# Mutating a minibinder against an ATP-cone domain-containing protein

The target is an ATP-cone domain-containing protein from Bacillota.

Target sequence: MNDLTKILFDYFKDNDIDPNKVANIIEDAKINVLDEMFGEEGEWVLKKLGSVESFDKEKIFHSIAQTSDSSGAKMNASDVNIIVEDVLKKMKSIKRNVYPTTEIRGYVEEALKEEGYGKVLEAYKNI

Starting binder sequence: SAARAEARELRIEAVRLLDQLMRLIMELIMVMMQMRNTGDGDSYERLARRFERISRRINDQVDDLKEVKEELEEAAEEAAEDDQ

Predicted complex (target, then binder):
Amino acid sequence: MNDLTKILFDYFKDNDIDPNKVANIIEDAKINVLDEMFGEEGEWVLKKLGSVESFDKEKIFHSIAQTSDSSGAKMNASDVNIIVEDVLKKMKSIKRNVYPTTEIRGYVEEALKEEGYGKVLEAYKNI
Amino acid sequence: SAARAEARELRIEAVRLLDQLMRLIMELIMVMMQMRNTGDGDSYERLARRFERISRRINDQVDDLKEVKEELEEAAEEAAEDDQ
Repeated sequence: MNDLTKILFDYFKDNDIDPNKVANIIEDAKINVLDEMFGEEGEWVLKKLGSVESFDKEKIFHSIAQTSDSSGAKMNASDVNIIVEDVLKKMKSIKRNVYPTTEIRGYVEEALKEEGYGKVLEAYKNI
Repeated sequence: SAARAEARELRIEAVRLLDQLMRLIMELIMVMMQMRNTGDGDSYERLARRFERISRRINDQVDDLKEVKEELEEAAEEAAEDDQ
């Protein structure tokens, strides 16, 4: 029995196993290990299917702008930039190297809510 | 640069190996749950053999991940030196 297998066995022999909680713990551990392995060479986005891309704030800008246009709220470029800067500020406060796409989307949603863009927020949740 | 391209490929490989390792860990946990719930000695022995097979695969994946980690550190350091 290897060291990792022994750790898992000892932990779970005395604890109740909830498959949903275990799945979340395993996903969080994956992100943390990737964060350590990638080091301080920029910020990376982990996509749902396992692909990895460099973080690109312009992709966030365009996503919000397109959502605003389709929802009819018509945020101008300055309005969209405020949201993007809120997201960047959040990411700088966390200081991690790897972010799942879902986490970044959450920061956009929080910024849209805080800045009062409720219609855009509801449309953004559906993309 | 060649170092930067190598680092990119190693990051992709790290994600692939880690995803596979996490699936093996989940399978190991499910086998442990089944072993706790079985009262039949033949079923327990079958599950124990599956546990050991999964454990060996986990060990192989950890070794592969350690190798990728070392190679990524070297490639990333070389890429950073190229940028100076």

Every structure and binding outcome here comes from computation, not from experiment.

## Ala14Leu + Phe51Thr

Problem: With the starting binder as parent, what happens if Ala14 grows and Phe51 loses its ring?

Solution: The candidate ranks lower. In the binder's first helix, Leu14 touches target Met37, just as alanine does. In the second, Thr51 gives up phenylalanine's packing against target Met1, Thr5 and Phe9. That lost coverage is the likelier cost, though the mutations are not tested separately.

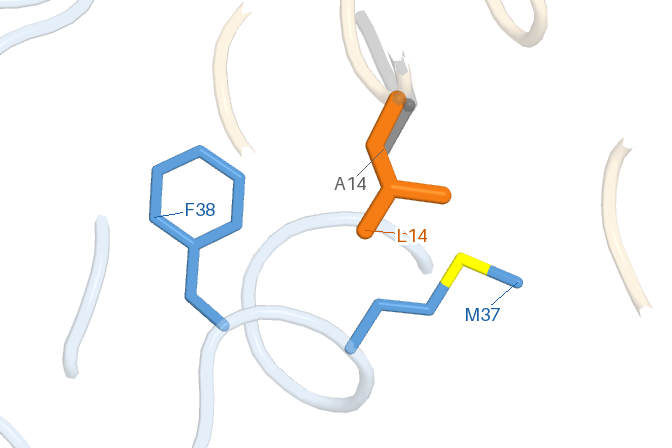
Ala14Leu, with the old side chain in gray, the new one in orange, and target Met37 and Phe38 in blue. Dashes in these pictures mark polar contacts in a single prediction; the text follows the consensus of the predictions, so the two can differ.

## Val15Thr + Ile25Val

Problem: What comes of a hydroxyl at binder position 15 and a shorter side chain at 25?

Solution: The pair is predicted to be neutral, so the parent stays. Thr15 keeps target Leu34, Gly50 and Val52 but loses Leu46, while Val25 keeps target Leu8 and adds Ile26. Threonine's valine-like shape may explain why it is tolerated.

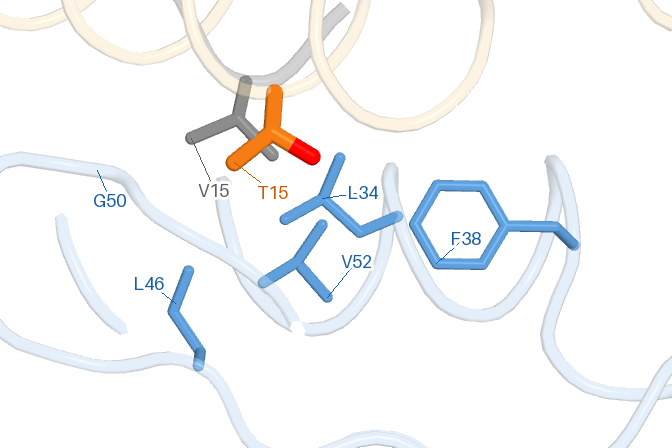
Val15Thr among target Leu34, Leu46, Gly50 and Val52.

## Leu18Val + Ile29Ala

Problem: How does trimming two nonpolar side chains on the first helix affect the binder?

Solution: It is predicted to strengthen binding, and this candidate becomes the parent. Val18 keeps target Lys30 and Leu34 but drops Val33; Ala29 keeps only target Phe12. Binder Met22, Ile25 and Met26 gain target Ala29, Ile26 and Ala23, respectively, although binder Ser55 loses its hydrogen bonds. Less bulk may let the helix settle differently against the target.

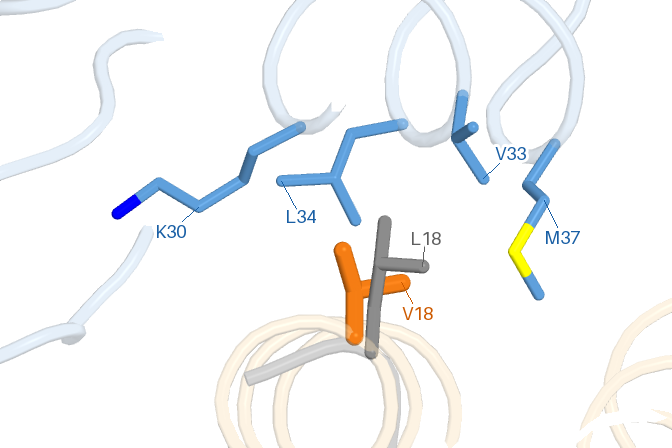
Leu18Val beside target Lys30, Val33 and Leu34.

## Met22Tyr

Problem: What does an aromatic ring do in place of binder Met22?

Solution: It scores far below the parent. Methionine lies against target Ile26, Ala29 and Lys30, whereas the tyrosine candidate has no reliable placement. A rigid ring probably cannot fit where the flexible chain does.

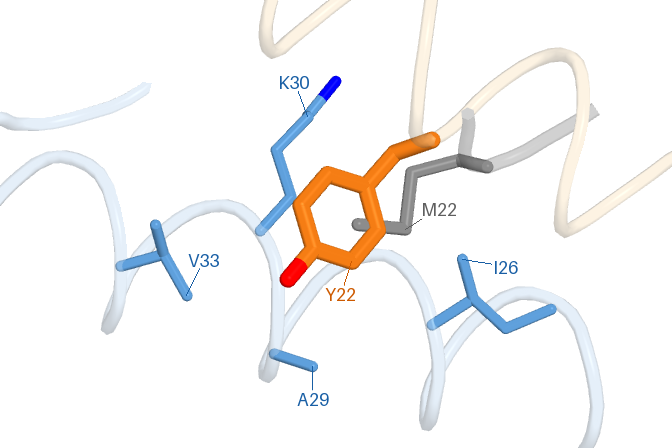
Met22Tyr against target Ile26, Ala29 and Lys30.

## Met32Ser + Leu65Tyr

Problem: Suppose binder Met32 becomes small and polar while Leu65 becomes aromatic. What follows?

Solution: Predicted binding weakens sharply, and the complex cannot be modelled with confidence. In the parent, Met32 covers target Phe9, Phe12 and Lys13, and binder Leu65 meets target Met37. Serine might leave the aromatic patch exposed, or tyrosine might crowd its neighbor.

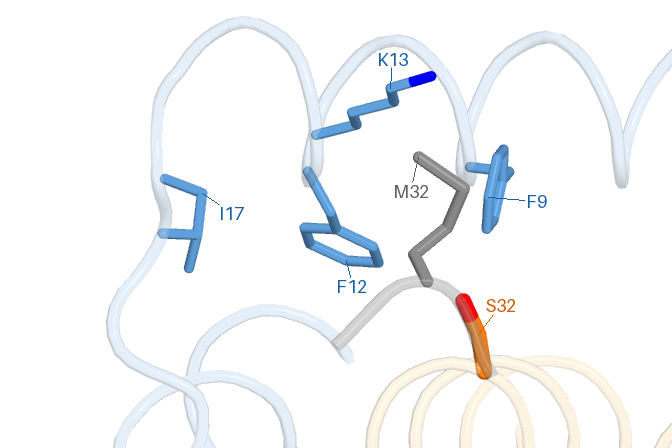
Met32Ser near target Phe9, Phe12 and Lys13.

## Val15Ile + Lys66Arg

Problem: How do two conservative swaps, one on each binder helix, fare together?

Solution: They rank far lower, with no dependable binding geometry. The parent's Val15 nestles among target Leu34, Leu46, Gly50 and Val52, while its Lys66 has no lasting partner. Suspicion falls on position 15, but this pair alone cannot settle it.

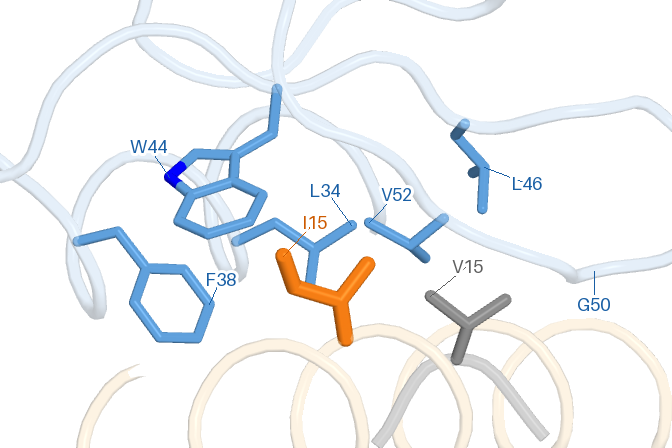
Val15Ile surrounded by target Leu34, Trp44, Leu46 and Val52.

## Arg11Val

Problem: Binder Arg11 lies against aromatic residues. How does valine compare?

Solution: The mutation is predicted to be strongly deleterious. Valine still touches target Phe38 and Trp44 but cannot form arginine's salt bridge to target Glu41, and binder Val15 loses target Leu46. The site seems to suit a long side chain whose flat, charged tip can lie near aromatic rings.

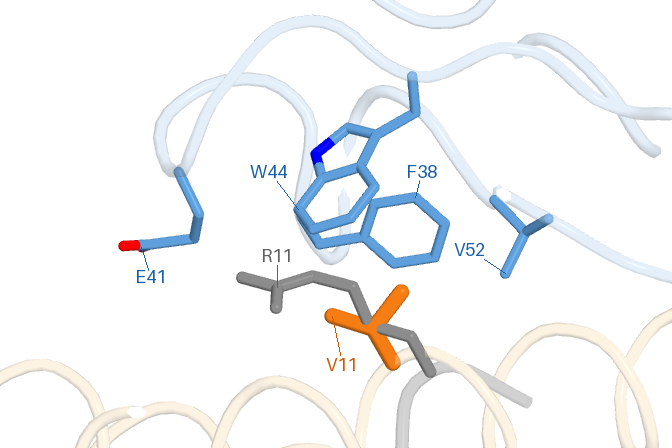
Arg11Val facing target Phe38, Glu41 and Trp44.

## Arg11Met + Lys69Tyr

Problem: What about methionine at binder position 11, together with tyrosine at 69?

Solution: This candidate scores far below the parent, and its position on the target is uncertain. Methionine offers length but no charge for target Glu41; tyrosine replaces a lysine that rests on target Met37. Given the valine result, losing arginine is a plausible cause.

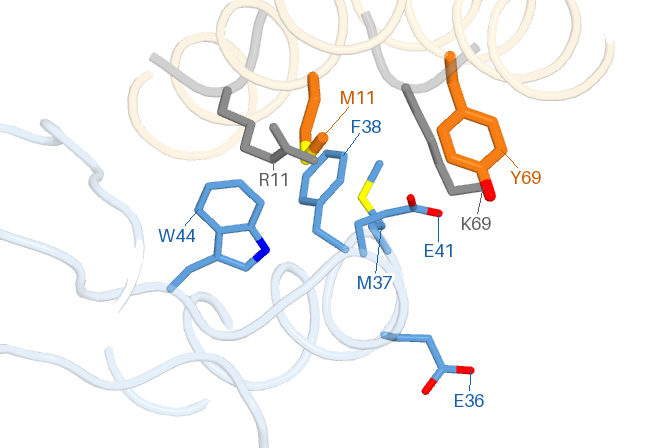
Arg11Met + Lys69Tyr with target Met37, Phe38, Glu41 and Trp44.

## Val15Ile

Problem: What does isoleucine at binder position 15 do by itself?

Solution: It is predicted to diminish binding greatly, again without a trustworthy complex, so the earlier drop does not require Lys66Arg. One extra carbon apparently overfills the pocket formed by target Leu34, Leu46, Gly50 and Val52.

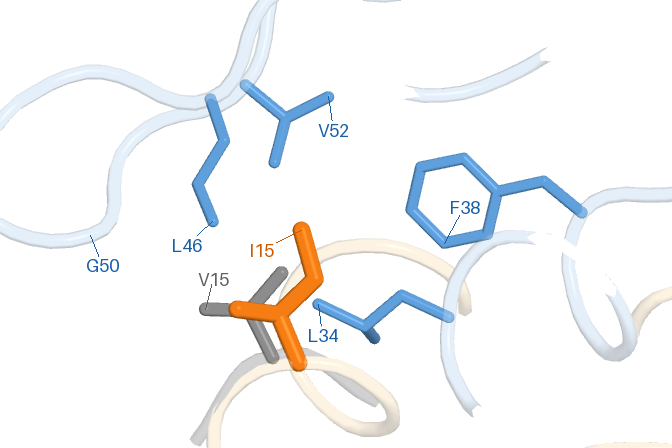
Val15Ile laid onto the parent's pose, near target Leu34, Leu46, Gly50 and Val52.

## Arg11Ala + Asp19Ser

Problem: What if two charged binder residues become small and neutral?

Solution: The candidate ranks far lower and cannot be placed convincingly. The parent's Arg11 and Asp19 form salt bridges with target Glu41 and Lys30, respectively, and neither replacement can do so. Asp19Ser's share of the drop is unknown.

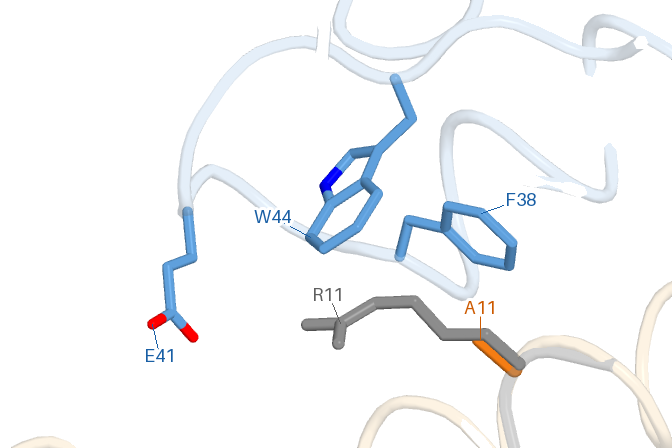
Arg11Ala overlaid on the parent's pose, beside target Phe38, Glu41 and Trp44.

## Ile12Gln

Problem: Binder Ile12 makes no lasting contact with the target. Does glutamine change anything?

Solution: Yes, it is predicted to boost binding and is carried into the new parent. Gln12 rests against target Val52 and hydrogen-bonds to its backbone. The longer side chain ends in an amide, which probably helps by supplying a bond that isoleucine cannot make.

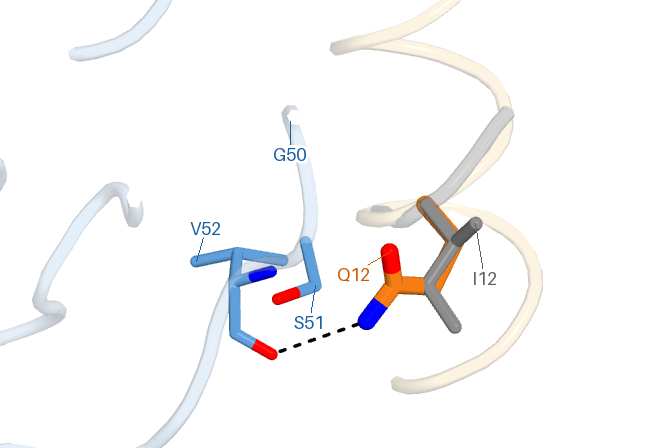
Ile12Gln alongside target Gly50, Ser51 and Val52.

## Arg11Leu + Leu72Ile

Problem: How do leucine at binder position 11 and isoleucine at 72 suit target Phe38?

Solution: The pair is predicted to weaken binding severely. Both still touch that ring, and Leu11 keeps target Trp44 and adds Val52, though binder Lys69 loses target Met37. These contacts hardly explain so large a drop. This parent's Arg11 shows no salt bridge, so arginine may matter beyond that one bond.

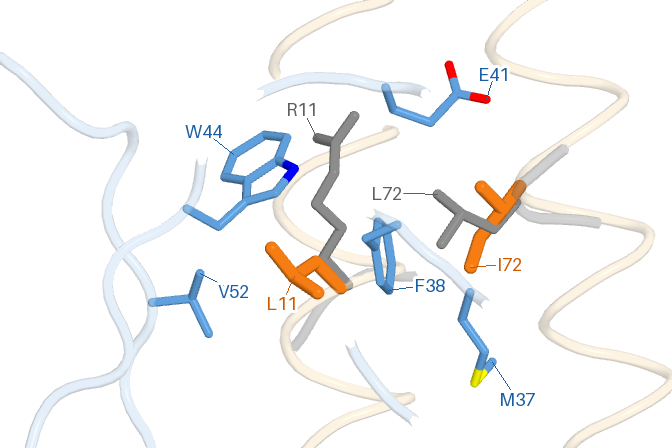
Arg11Leu + Leu72Ile around target Met37, Phe38, Trp44 and Val52.

## Met26Tyr + Ser55Ala

Problem: What results from adding a ring at binder position 26 and removing the hydroxyl at 55?

Solution: The ranking barely moves, and the parent is retained. Tyr26 holds target Val22 and Ile26 but loses Ala23, while Ala55 meets target Thr5 as serine does. Position 26 appears to have room for a ring.

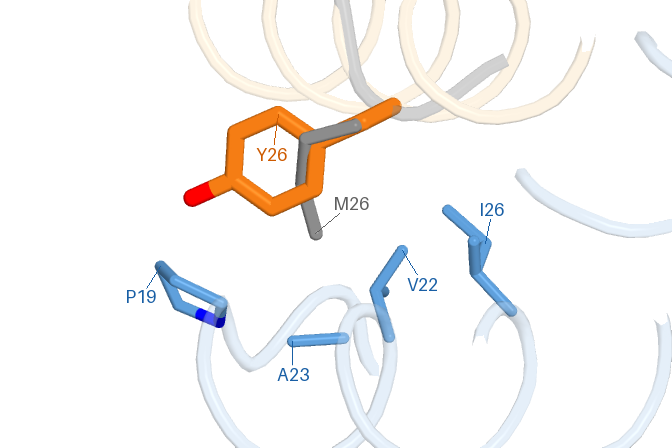
Met26Tyr over target Val22, Ala23 and Ile26.

## Lys69Arg

Problem: Does it matter which positive residue occupies binder position 69?

Solution: The swap is predicted to be neutral and is not kept. Either side chain leans on target Met37, presumably through its nonpolar stem. Binder Val68 loses its contact with that methionine at no evident cost.

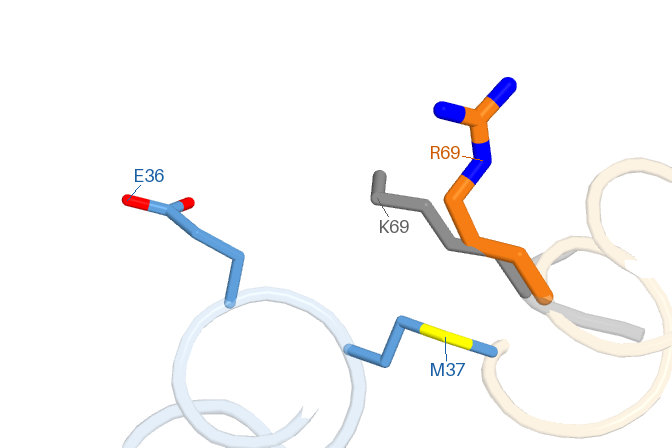
Lys69Arg next to target Glu36 and Met37.

## Ile25Ala + Phe51Met

Problem: What happens when binder Ile25 shrinks and Phe51 becomes a flexible chain?

Solution: The candidate scores below the parent. Ala25 retains target Leu8 but loses Phe12 and Ile26; Met51 retains target Phe9 but loses Thr5. Thinner packing likely outweighs the gains elsewhere, including binder Arg11's restored salt bridge to target Glu41.

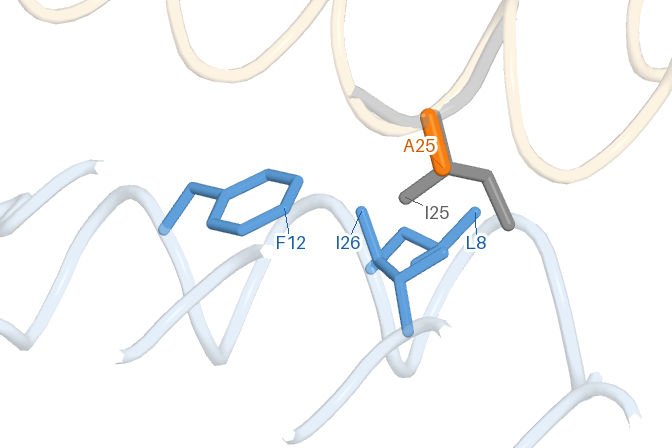
Ile25Ala amid target Leu8, Phe12 and Ile26.

## Lys69Arg + Glu71Gln

Problem: And if arginine at binder position 69 comes with a neutralized Glu71?

Solution: The candidate ranks about level with the parent, which stays. Arg69 only grazes target Met37, and neither residue at 71 steadily engages the target, so that charge seems to matter little.

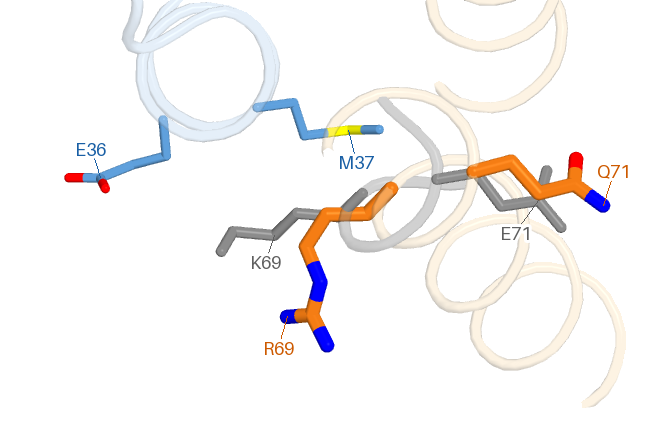
Lys69Arg + Glu71Gln with target Glu36 and Met37.

## Val15Tyr + Ala29Gly

Problem: How does the binder respond to a ring at 15 and no side chain at 29?

Solution: The pair is predicted to be highly deleterious, leaving no credible bound arrangement. Tyrosine probably overfills valine's pocket by target Leu34 and Leu46. Glycine may contribute, since it removes the methyl group facing target Phe12 and tends to loosen helices.

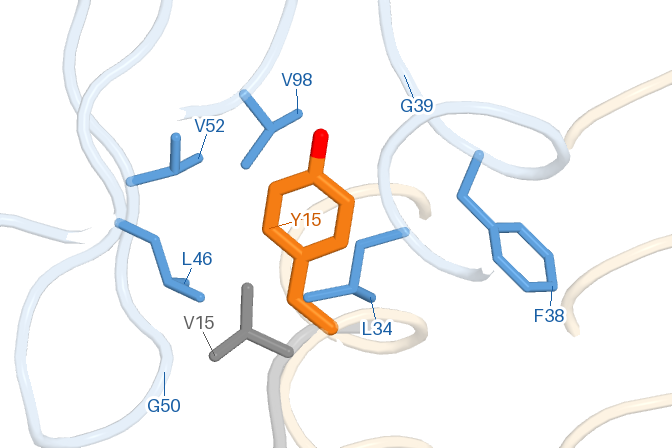
Val15Tyr among target Leu34, Phe38, Leu46 and Val52.

## Arg36Gln

Problem: What does a shorter, uncharged side chain do in place of binder Arg36?

Solution: It scores about the same, and arginine stays. The hydrogen bond to the backbone of target Asn15 gives way to faint contact with target Phe12, Lys13 and Ile17. That bond appears dispensable, perhaps because water can replace it.

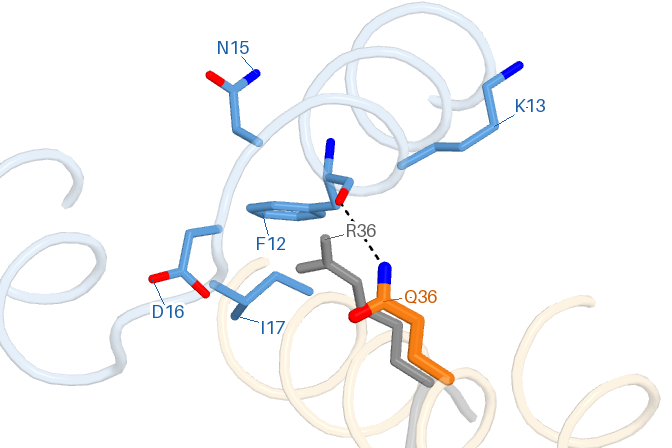
Arg36Gln near target Phe12, Lys13, Asn15 and Ile17.

## Met26Trp + Lys69Tyr

Problem: What comes of placing an aromatic residue on each binder helix?

Solution: The pair is predicted to be beneficial, and both mutations are kept. Trp26 covers target Val22 and Ile26 but not Ala23, and Tyr69 retains target Met37. Binder Met33 gains target Pro19, while target Glu41 gains packing from binder Ala76 and a salt bridge from binder Arg11. Broad rings may seat the helices better, though neither earns the credit alone. Tyr69's presence here also points to Arg11Met as the trouble in their earlier pairing.

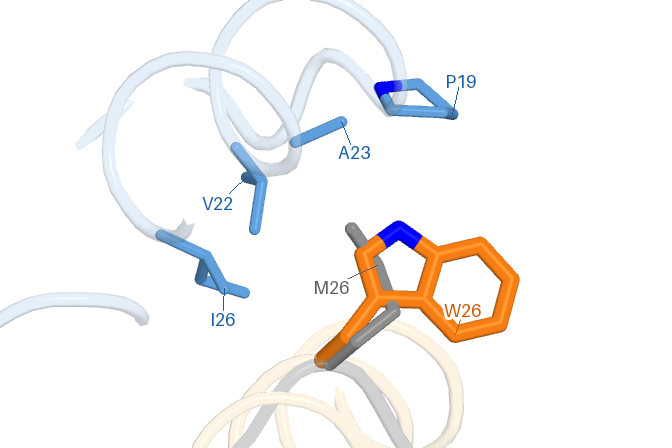
Met26Trp beside target Pro19, Val22, Ala23 and Ile26.

## Ile12Gln + Leu18Val + Met26Trp + Ile29Ala + Lys69Tyr

The best design overall carries these five mutations. It ranks far higher than the starting binder, and its interface is predicted with confidence.

Final binder sequence: SAARAEARELRQEAVRLVDQLMRLIWELAMVMMQMRNTGDGDSYERLARRFERISRRINDQVDDLKEVYEELEEAAEEAAEDDQ

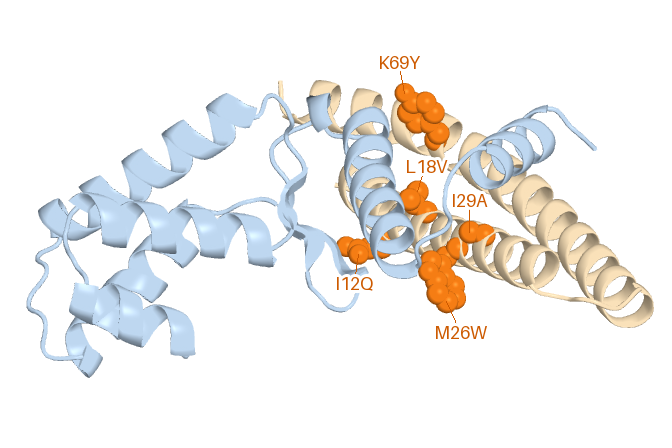
The final complex, with the target in pale blue, the binder in pale orange and the mutated side chains as orange spheres.

What, then, does this target want? The predictions favor a largely nonpolar face on the binder's first helix, with a few well-placed polar groups. They favor arginine at 11 against target Phe38, Trp44 and Glu41, and glutamine at 12 for the backbone of target Val52. Binder position 15 calls for a valine-sized residue, and 22 for a flexible methionine.

Other preferences rest on paired mutations. In the binder, these are smaller residues at 18 and 29, aromatic ones at 26 and 69, and retained nonpolar bulk at 25, 32 and 51, facing target Leu8, Phe9 and Phe12. Binder Asp19 keeps its salt bridge to target Lys30, though its separate value is untested.

The predictions argue against replacing binder Arg11 with a nonpolar residue, enlarging Val15, putting tyrosine at 22, or thinning the packing over target Phe9 and Phe12.